Mutating an antibody Fv against a Pantoea HPt domain-containing protein

Target, the Pantoea HPt domain-containing protein: MMDRQFEDTMMALMVTTLTEDLAKMKRLSLPDDNIRIADLVHRMTGSLRIAHQTRLAQACLHFEAQCRHGTTKTAVPDVMYKALQQRLEHYLLRLRHAITLADVTEEND

Starting Fv, numbered sequentially along each chain: VH: EVQLVQSGPELKKPGASVKVSCKASGYSLTFFLMNWVRQAPGQGLEWMGWILKALDMTTYADDFKGRFVFSLDTSVSTAYLQISSLKAEDTAVYYCERLHTTNNWGQGTLVTVSS VL: DIQVTQSPSSLSASVGDRVTITCITSTDVKGKTNWYQQKPGKVPKLLISGTSSLQPGVPSRFSGSGSGTDFTLTISSLQPEDVATYYCLQLLGLLFTFGQGTKVEIK

Co-folded model of the target and the binder:
Amino acid sequence: MMDRQFEDTMMALMVTTLTEDLAKMKRLSLPDDNIRIADLVHRMTGSLRIAHQTRLAQACLHFEAQCRHGTTKTAVPDVMYKALQQRLEHYLLRLRHAITLADVTEEND
Amino acid sequence: EVQLVQSGPELKKPGASVKVSCKASGYSLTFFLMNWVRQAPGQGLEWMGWILKALDMTTYADDFKGRFVFSLDTSVSTAYLQISSLKAEDTAVYYCERLHTTNNWGQGTLVTVSS
Amino acid sequence: DIQVTQSPSSLSASVGDRVTITCITSTDVKGKTNWYQQKPGKVPKLLISGTSSLQPGVPSRFSGSGSGTDFTLTISSLQPEDVATYYCLQLLGLLFTFGQGTKVEIK
């Protein structure tokens, strides 16, 4: 198997996985779902590291710690959670666009 | 303990620029949302927007799009508000604020714009 | 483009009275509200976060409630040290808007 076909398959799987995880995030809210959100963000951190998104992965790791240590009665984690959702949506859009460009580039292989 | 210490008062002429600093201690600027808030003399509080470095996000309220720019220098733990093309109506106290469970405000920076 | 209507703009009440301040947003999008107290010459102080979460060190006579577009700050028994201007900050997604403030005085 060529390395490119393995990479394309892993990229499509990451897009699918991140899409599903982001949909789950939108159905959860702080402060009530703080542990479920922390666990979900923990999984997303791993996917982001595989995709070489080091800065975003570190932000997610810090956000996870805030969810586990924060109180269930604060507004700041919820605003941060909404900001994180928007950032991840933007990343997913860029990732899908990048996959489309790679497909066009590699059709002649 | 978290502290936000702002730069001192500024007296400026119309058309000039000003850069207000907000030095943070006791926490990392990178991972927390920093609000900027304006209060003109005798007036209420106005939310100007926020910056969040960890996510490379900045948001401005409609009235503050254009001449107002937020930035951070994490190497010196300092947030900045720059106002260009100063007008008399920019005369106000400007606050930095960390929106968090231990909510912290800077002491405010008076910017006076007069000829 | 969020607009917030805070009521009343001022009030005068006796020590021990129940005081109610309201904030109503112009949008139909559900949000949360923070409440701030500002005494003359002082920086604002957060009292209530996330609509109803009382900040540490804030007296229990302060409470916040509401949902959707209608939010309320209540002082169950007004004290002399509660003389201040109170502001709501409406947290609607990633956009915030202050109410115009409510000045509270003692009769």

All structures and binding outcomes here were computed, and none was measured.

Step 1. With VH L33H and VL S53G adopted, the target was predicted to be held far more weakly. VH L33 had packed against target V79, while VL S53 only grazed target K73. The variant had no reliable pose, but polar histidine plausibly suited the valine poorly. Both mutations were dropped.

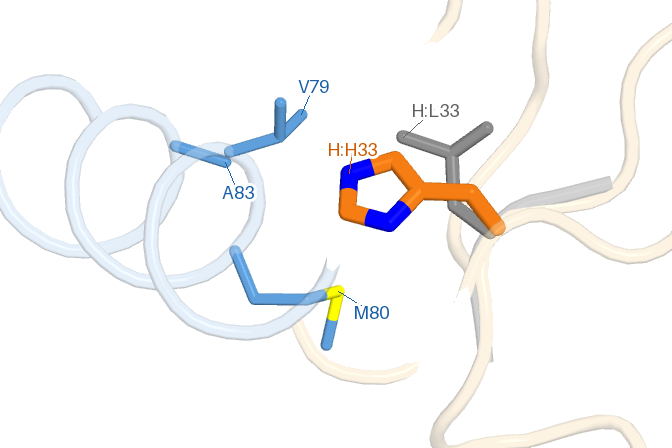
VH L33H overlaid on the earlier pose near target V79, M80 and A83, with old side chains gray, new ones orange and target residues blue. Each close-up shows one of several predicted models, with close polar atoms joined by dashes; the description keeps to bonds found in a majority of the models.

Step 2. What VH A54L and VL F96L did to predicted binding was strengthen it. In CDR-H2, alanine had scarcely reached target A59, whereas the longer leucine packed against both A59 and H62, probably filling spare room. VL L96 kept phenylalanine's contact with target V79. The pair entered the baseline.

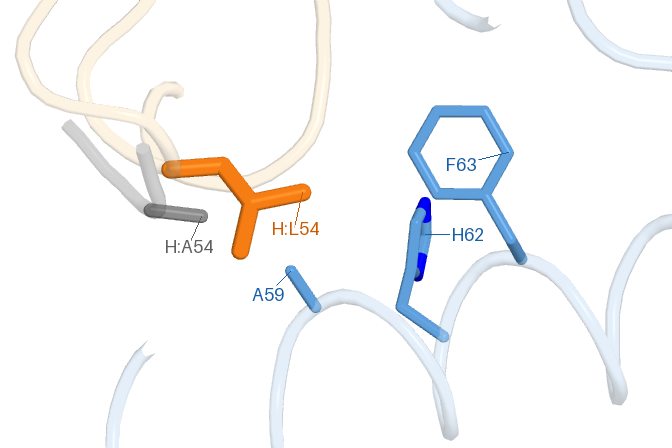
VH A54L beside target A59, H62 and F63.

Step 3. After VH F31M, VH L55N and VL G93L, the binder showed a large predicted loss in affinity and could not be placed confidently. VH F31 had rested on target H62, and VH L55 on target A83, L84 and R87. Small, polar asparagine may have covered that helical surface badly, or leucine may have crowded VL 93, near target V79 and K82. The baseline stayed.

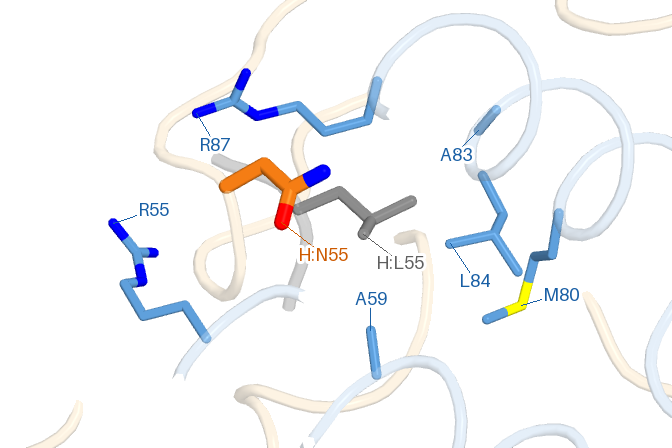
VH L55N overlaid on the earlier pose, with target A83, L84 and R87.

Step 4. With VH F31Y, VH D56E and VL L91M, the modelled grip tightened. Tyrosine preserved the packing and backbone hydrogen bond to target H62. Glutamate, one carbon longer than aspartate, turned a marginal contact with target R55 into a salt bridge, a possible source of the gain. VL M91 lost leucine's contact with target V79 in this model. All three were carried forward.

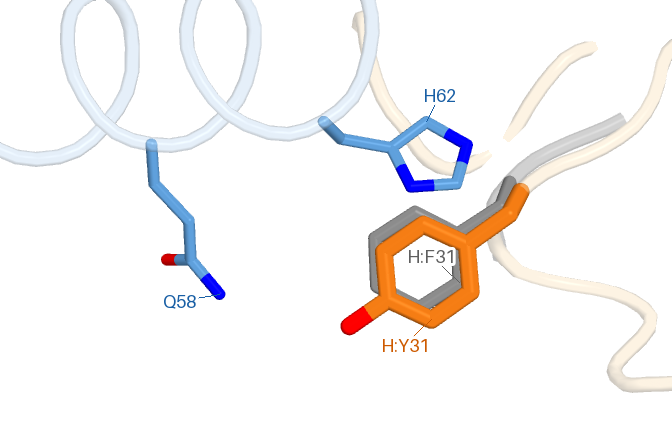
VH F31Y with target Q58 and H62.

Step 5. What VH F32I and VL L96R did was weaken predicted binding sharply, leaving no trustworthy pose. VH F32 had packed on target Q66, and VL L96 on target V79. Burying a charge against valine is costly and may explain this, although an aromatic ring was also lost. Neither was kept.

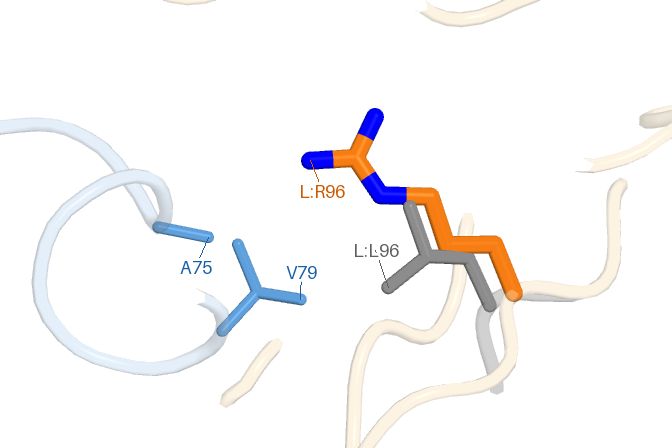
VL L96R with target A75 and V79.

Step 6. After VH L52D, VL G50R and VL P56L, computed affinity fell far below the baseline, and the pose was uncertain. VH L52 had lain against target M80, a nonpolar partner ill suited to aspartate. Arginine also added bulk where VL G50 skimmed target P31, while VL P56 had no stable contact. All were discarded.

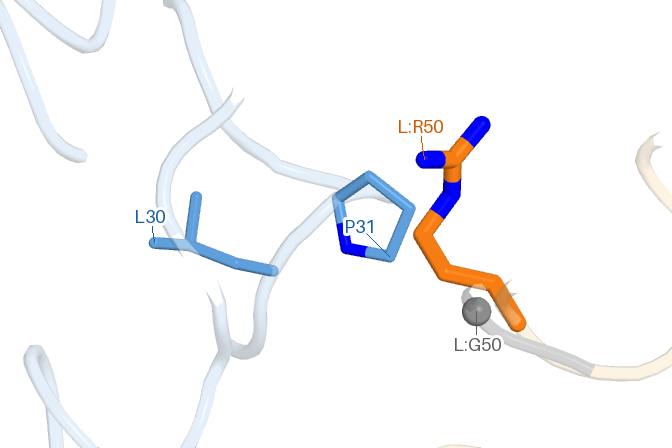
VL G50R overlaid on the earlier pose, near target L30 and P31.

Step 7. With VH T101P and VL L92Y, the target was predicted to be held more tightly. Neither old residue made a lasting contact; proline now brushed target K73 and T74, and tyrosine stayed clear. Elsewhere, VH W50 gained packing on target A83 and VH M57 on target Q86, while VH Y31 shifted its backbone hydrogen bond from target H62 to Q66. Proline may have acted indirectly by stiffening CDR-H3. This became the baseline.

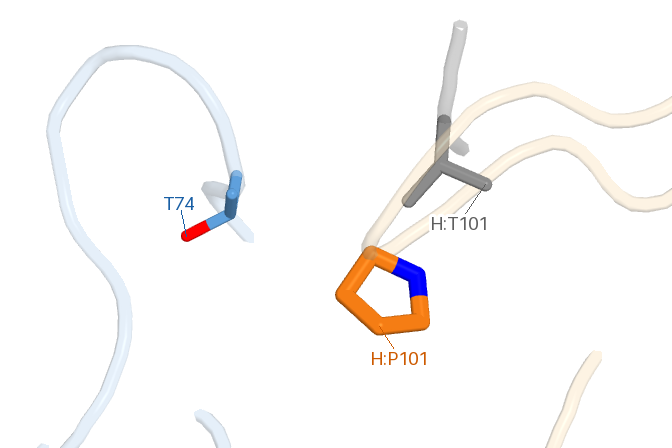
VH T101P near target T74, with the old binder overlaid on the new pose.

Step 8. What VH W50I, VL P56W and VL G93L did to modelled binding was weaken it greatly. The broad ring of VH W50 had covered target V79 and A83, but isoleucine barely reached V79. VH L33 also lost target V79 and M80, suggesting that the hydrophobic center had loosened. VL W56 only grazed target K73, where proline had packed, and VL L93 added no contact. None was retained.

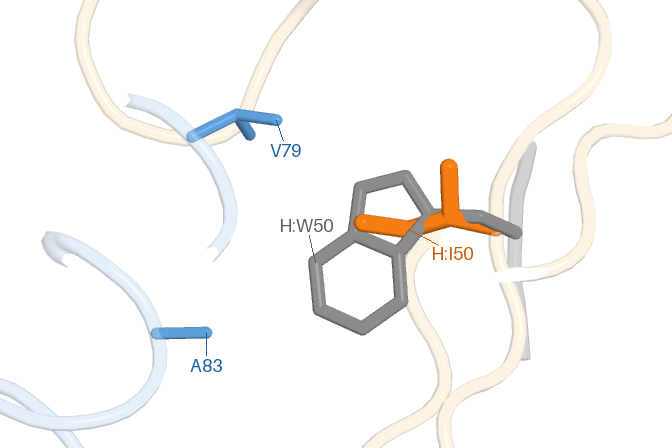
VH W50I with target V79 and A83.

Step 9. After VH Y31N and VL P56L, predicted affinity was about level with the baseline. Asparagine still packed on target H62 but lost the backbone hydrogen bond to Q66, and leucine made little contact with target K73. Neither original side chain seemed essential. The baseline stood.

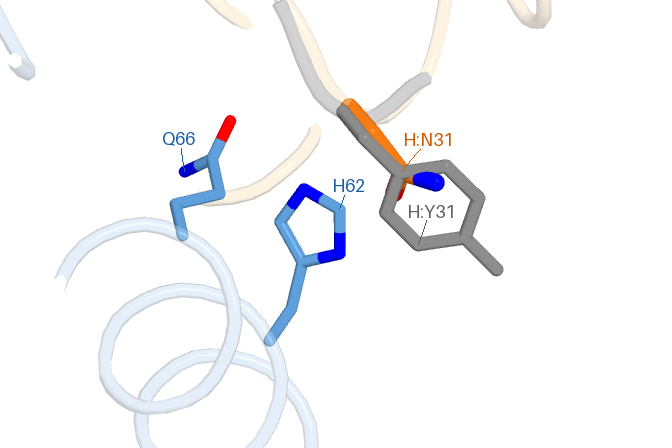
VH Y31N with target H62 and Q66.

Step 10. With VH L54R and VL P56T, the computed hold weakened. Arginine kept leucine's contact with target A59 but left H62 and lay close to target R55, where like charges probably repelled. Threonine loosened the contact with target K73, though a similar loss had been tolerated in step 9. Both were dropped.

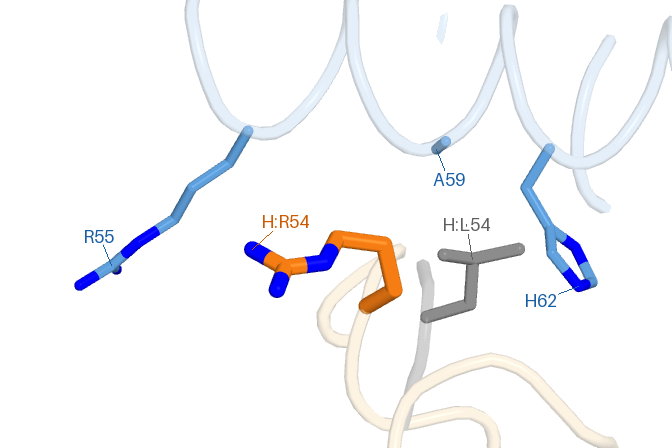
VH L54R with target R55, A59 and H62.

Step 11. What VL K30R, T51A and S53N did to predicted binding was leave it essentially as it was. The first two positions had no consistent target contact before or after, and asparagine gave up only serine's faint touch on target P31 and T72. These peripheral mutations were not kept.

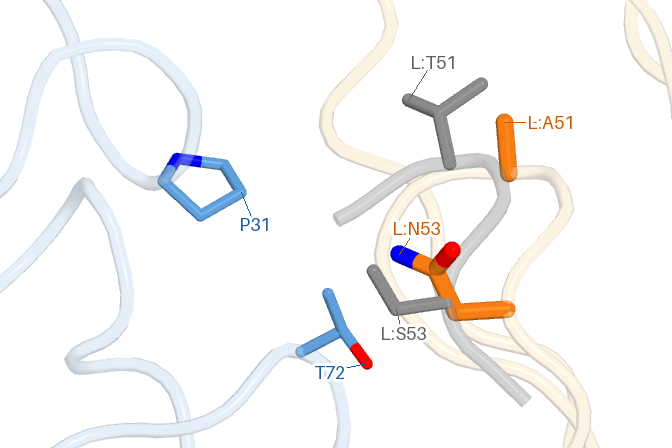
VL S53N and T51A near target P31 and T72.

Step 12. After VH H100S, VL K32S and VL L94I, modelled affinity roughly matched the baseline. VH H100 had hydrogen-bonded to target Q66 and packed on V76, P77 and M80; serine kept P77 and bonded to the A75 backbone. VL S32 lost lysine's salt bridge to target D32, perhaps worth little near solvent. VL I94 preserved packing on target K82 and A83. The baseline was unchanged.

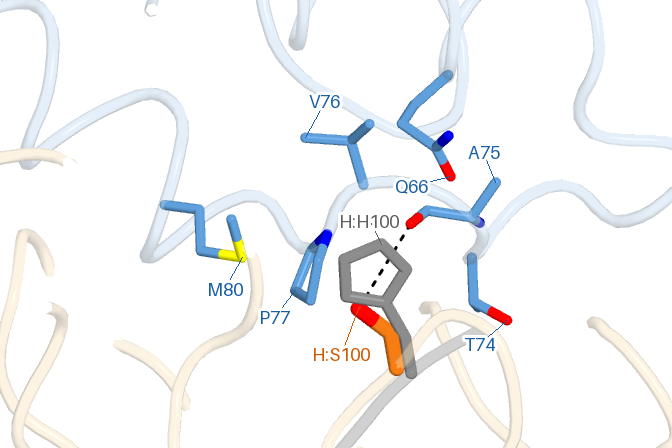
VH H100S with target Q66, A75, V76, P77 and M80.

Step 13. With VH H100W, VL K32V and VL G93Q, the target was predicted to be held about equally tightly. Tryptophan spread over target Q66 and T74 through P77, bonding to the loop's backbone, and VL Q93 gained a backbone hydrogen bond to target D78. These gains may have been offset, since VL V32 lost the salt bridge and VH Y31 and F32 lost target Q66. None was adopted.

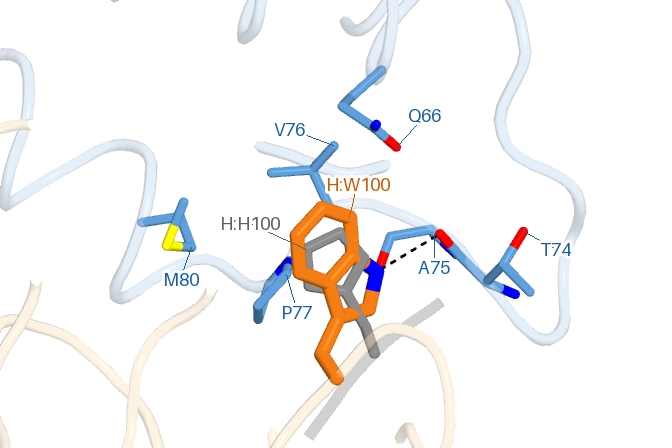
VH H100W with target Q66 and T74 through P77.

Step 14. What VL L54M and L96M did to computed binding was little or nothing. Like the leucines they replaced, VL M54 skimmed target K73 and VL M96 packed on target V79, as might be expected from similar nonpolar side chains. The baseline stayed.

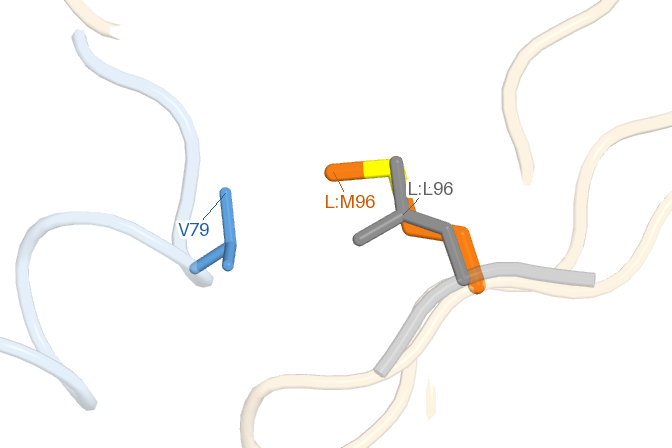
VL L96M against target V79.

Step 15. After VH E56V and VL L94R, the binder showed a predicted loss in affinity. Valine could not form glutamate's salt bridge with target R55, and neighboring VH L55 lost target R87. Arginine kept leucine's packing on target K82 and A83 and added a hydrogen bond to Q86. Still, both mutations made the binder more positive beside basic target residues, a likely penalty. Both were discarded.

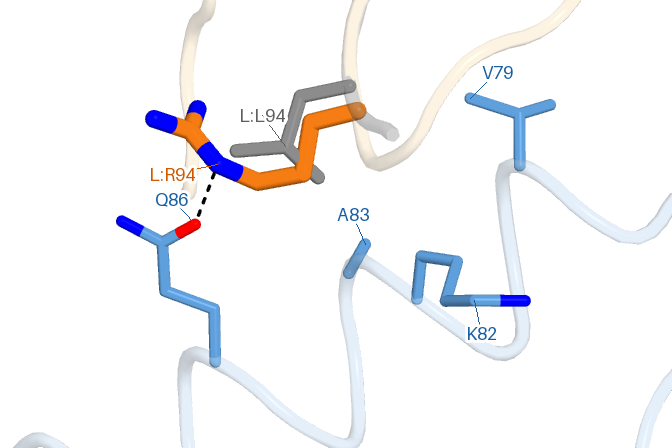
VL L94R with target V79, K82, A83 and Q86.

Step 16. With VH L54I, M57R and P101N, the modelled hold was much weaker. Isoleucine kept target A59 but lost H62, and arginine traded methionine's packing on target A83 and Q86 for a hydrogen bond to Q86. Asparagine bonded to the target T74 backbone, but VH W50 lost target A83. The new polar contacts apparently could not repay the lost packing, and the baseline stood.

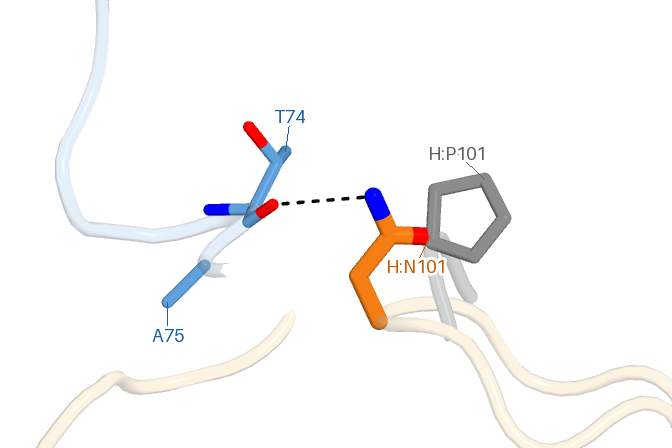
VH P101N with target T74 and A75.

Step 17. What VH L54F, VH P101V and VL L54Y did to predicted binding was weaken it. Phenylalanine added target F63 and M80 to leucine's contacts, valine packed on target T72, T74 and A75, and tyrosine lost a slight touch on target K73. The extra packing did not explain the decline, but VH W50 again lost target A83 and VH F32 lost target Q66. None was kept.

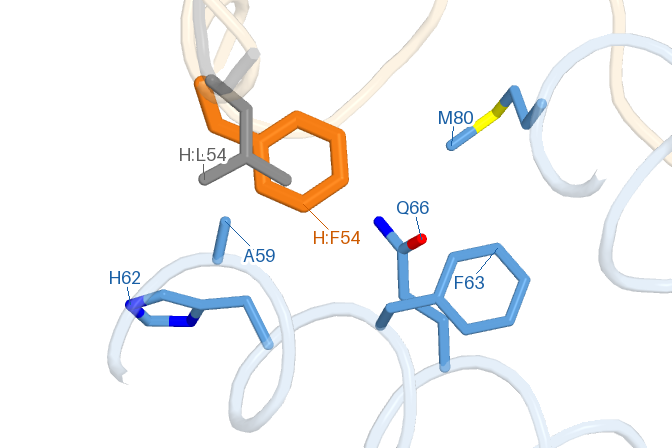
VH L54F with target A59, H62, F63 and M80.

Step 18. After VH F32Y and P101Y, computed affinity fell below the baseline. VH Y32 only brushed target H62 and Q66, where phenylalanine had packed on Q66. VH Y101 packed on target K73 and T74, yet VH W50 lost target A83, as in every variant that replaced this proline. That hinted at a role for proline in seating the binder, though it was never mutated alone. Both were dropped.

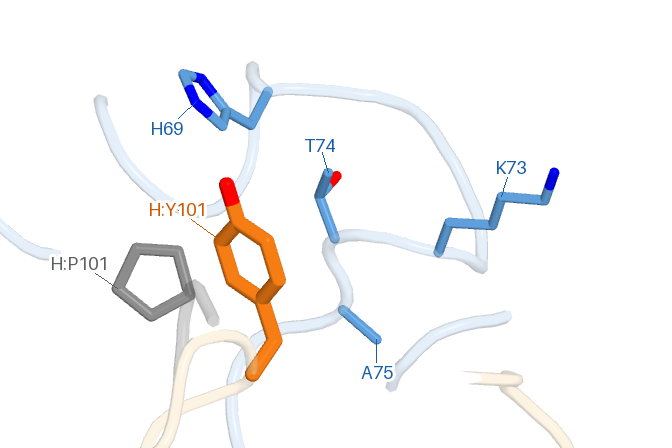
VH P101Y with target H69, K73, T74 and A75.

The best design came from step 7 and carried VH F31Y, A54L, D56E and T101P with VL L91M, L92Y and F96L. It was predicted to bind far better than the start, with moderate confidence in its interface.

Final sequence: VH: EVQLVQSGPELKKPGASVKVSCKASGYSLTYFLMNWVRQAPGQGLEWMGWILKLLEMTTYADDFKGRFVFSLDTSVSTAYLQISSLKAEDTAVYYCERLHPTNNWGQGTLVTVSS VL: DIQVTQSPSSLSASVGDRVTITCITSTDVKGKTNWYQQKPGKVPKLLISGTSSLQPGVPSRFSGSGSGTDFTLTISSLQPEDVATYYCLQMYGLLLTFGQGTKVEIK

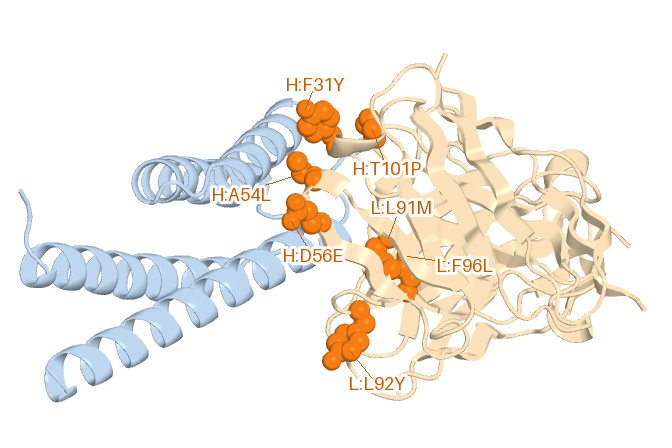
The final complex, with the target pale blue, the binder pale orange and side chains that differ from the start as orange spheres.

The predictions favored hydrophobic cover for target V79, M80, A83 and L84, supplied by VH L33, W50, L52, L55 and M57 and VL M91, L94 and L96. Around that center they favored leucine at VH 54 against target A59 and H62, glutamate at VH 56 opposite target R55, phenylalanine at VH 32 on target Q66, and proline at VH 101. VH 31 and 100 and VL 32 appeared more forgiving. Because mutations always came in groups, these individual preferences remain inferences. The predictions argued against polar, charged or much smaller side chains on the hydrophobic patch, added positive charge near target R55 or K82, and extra contacts at the edge that came at the cost of central packing.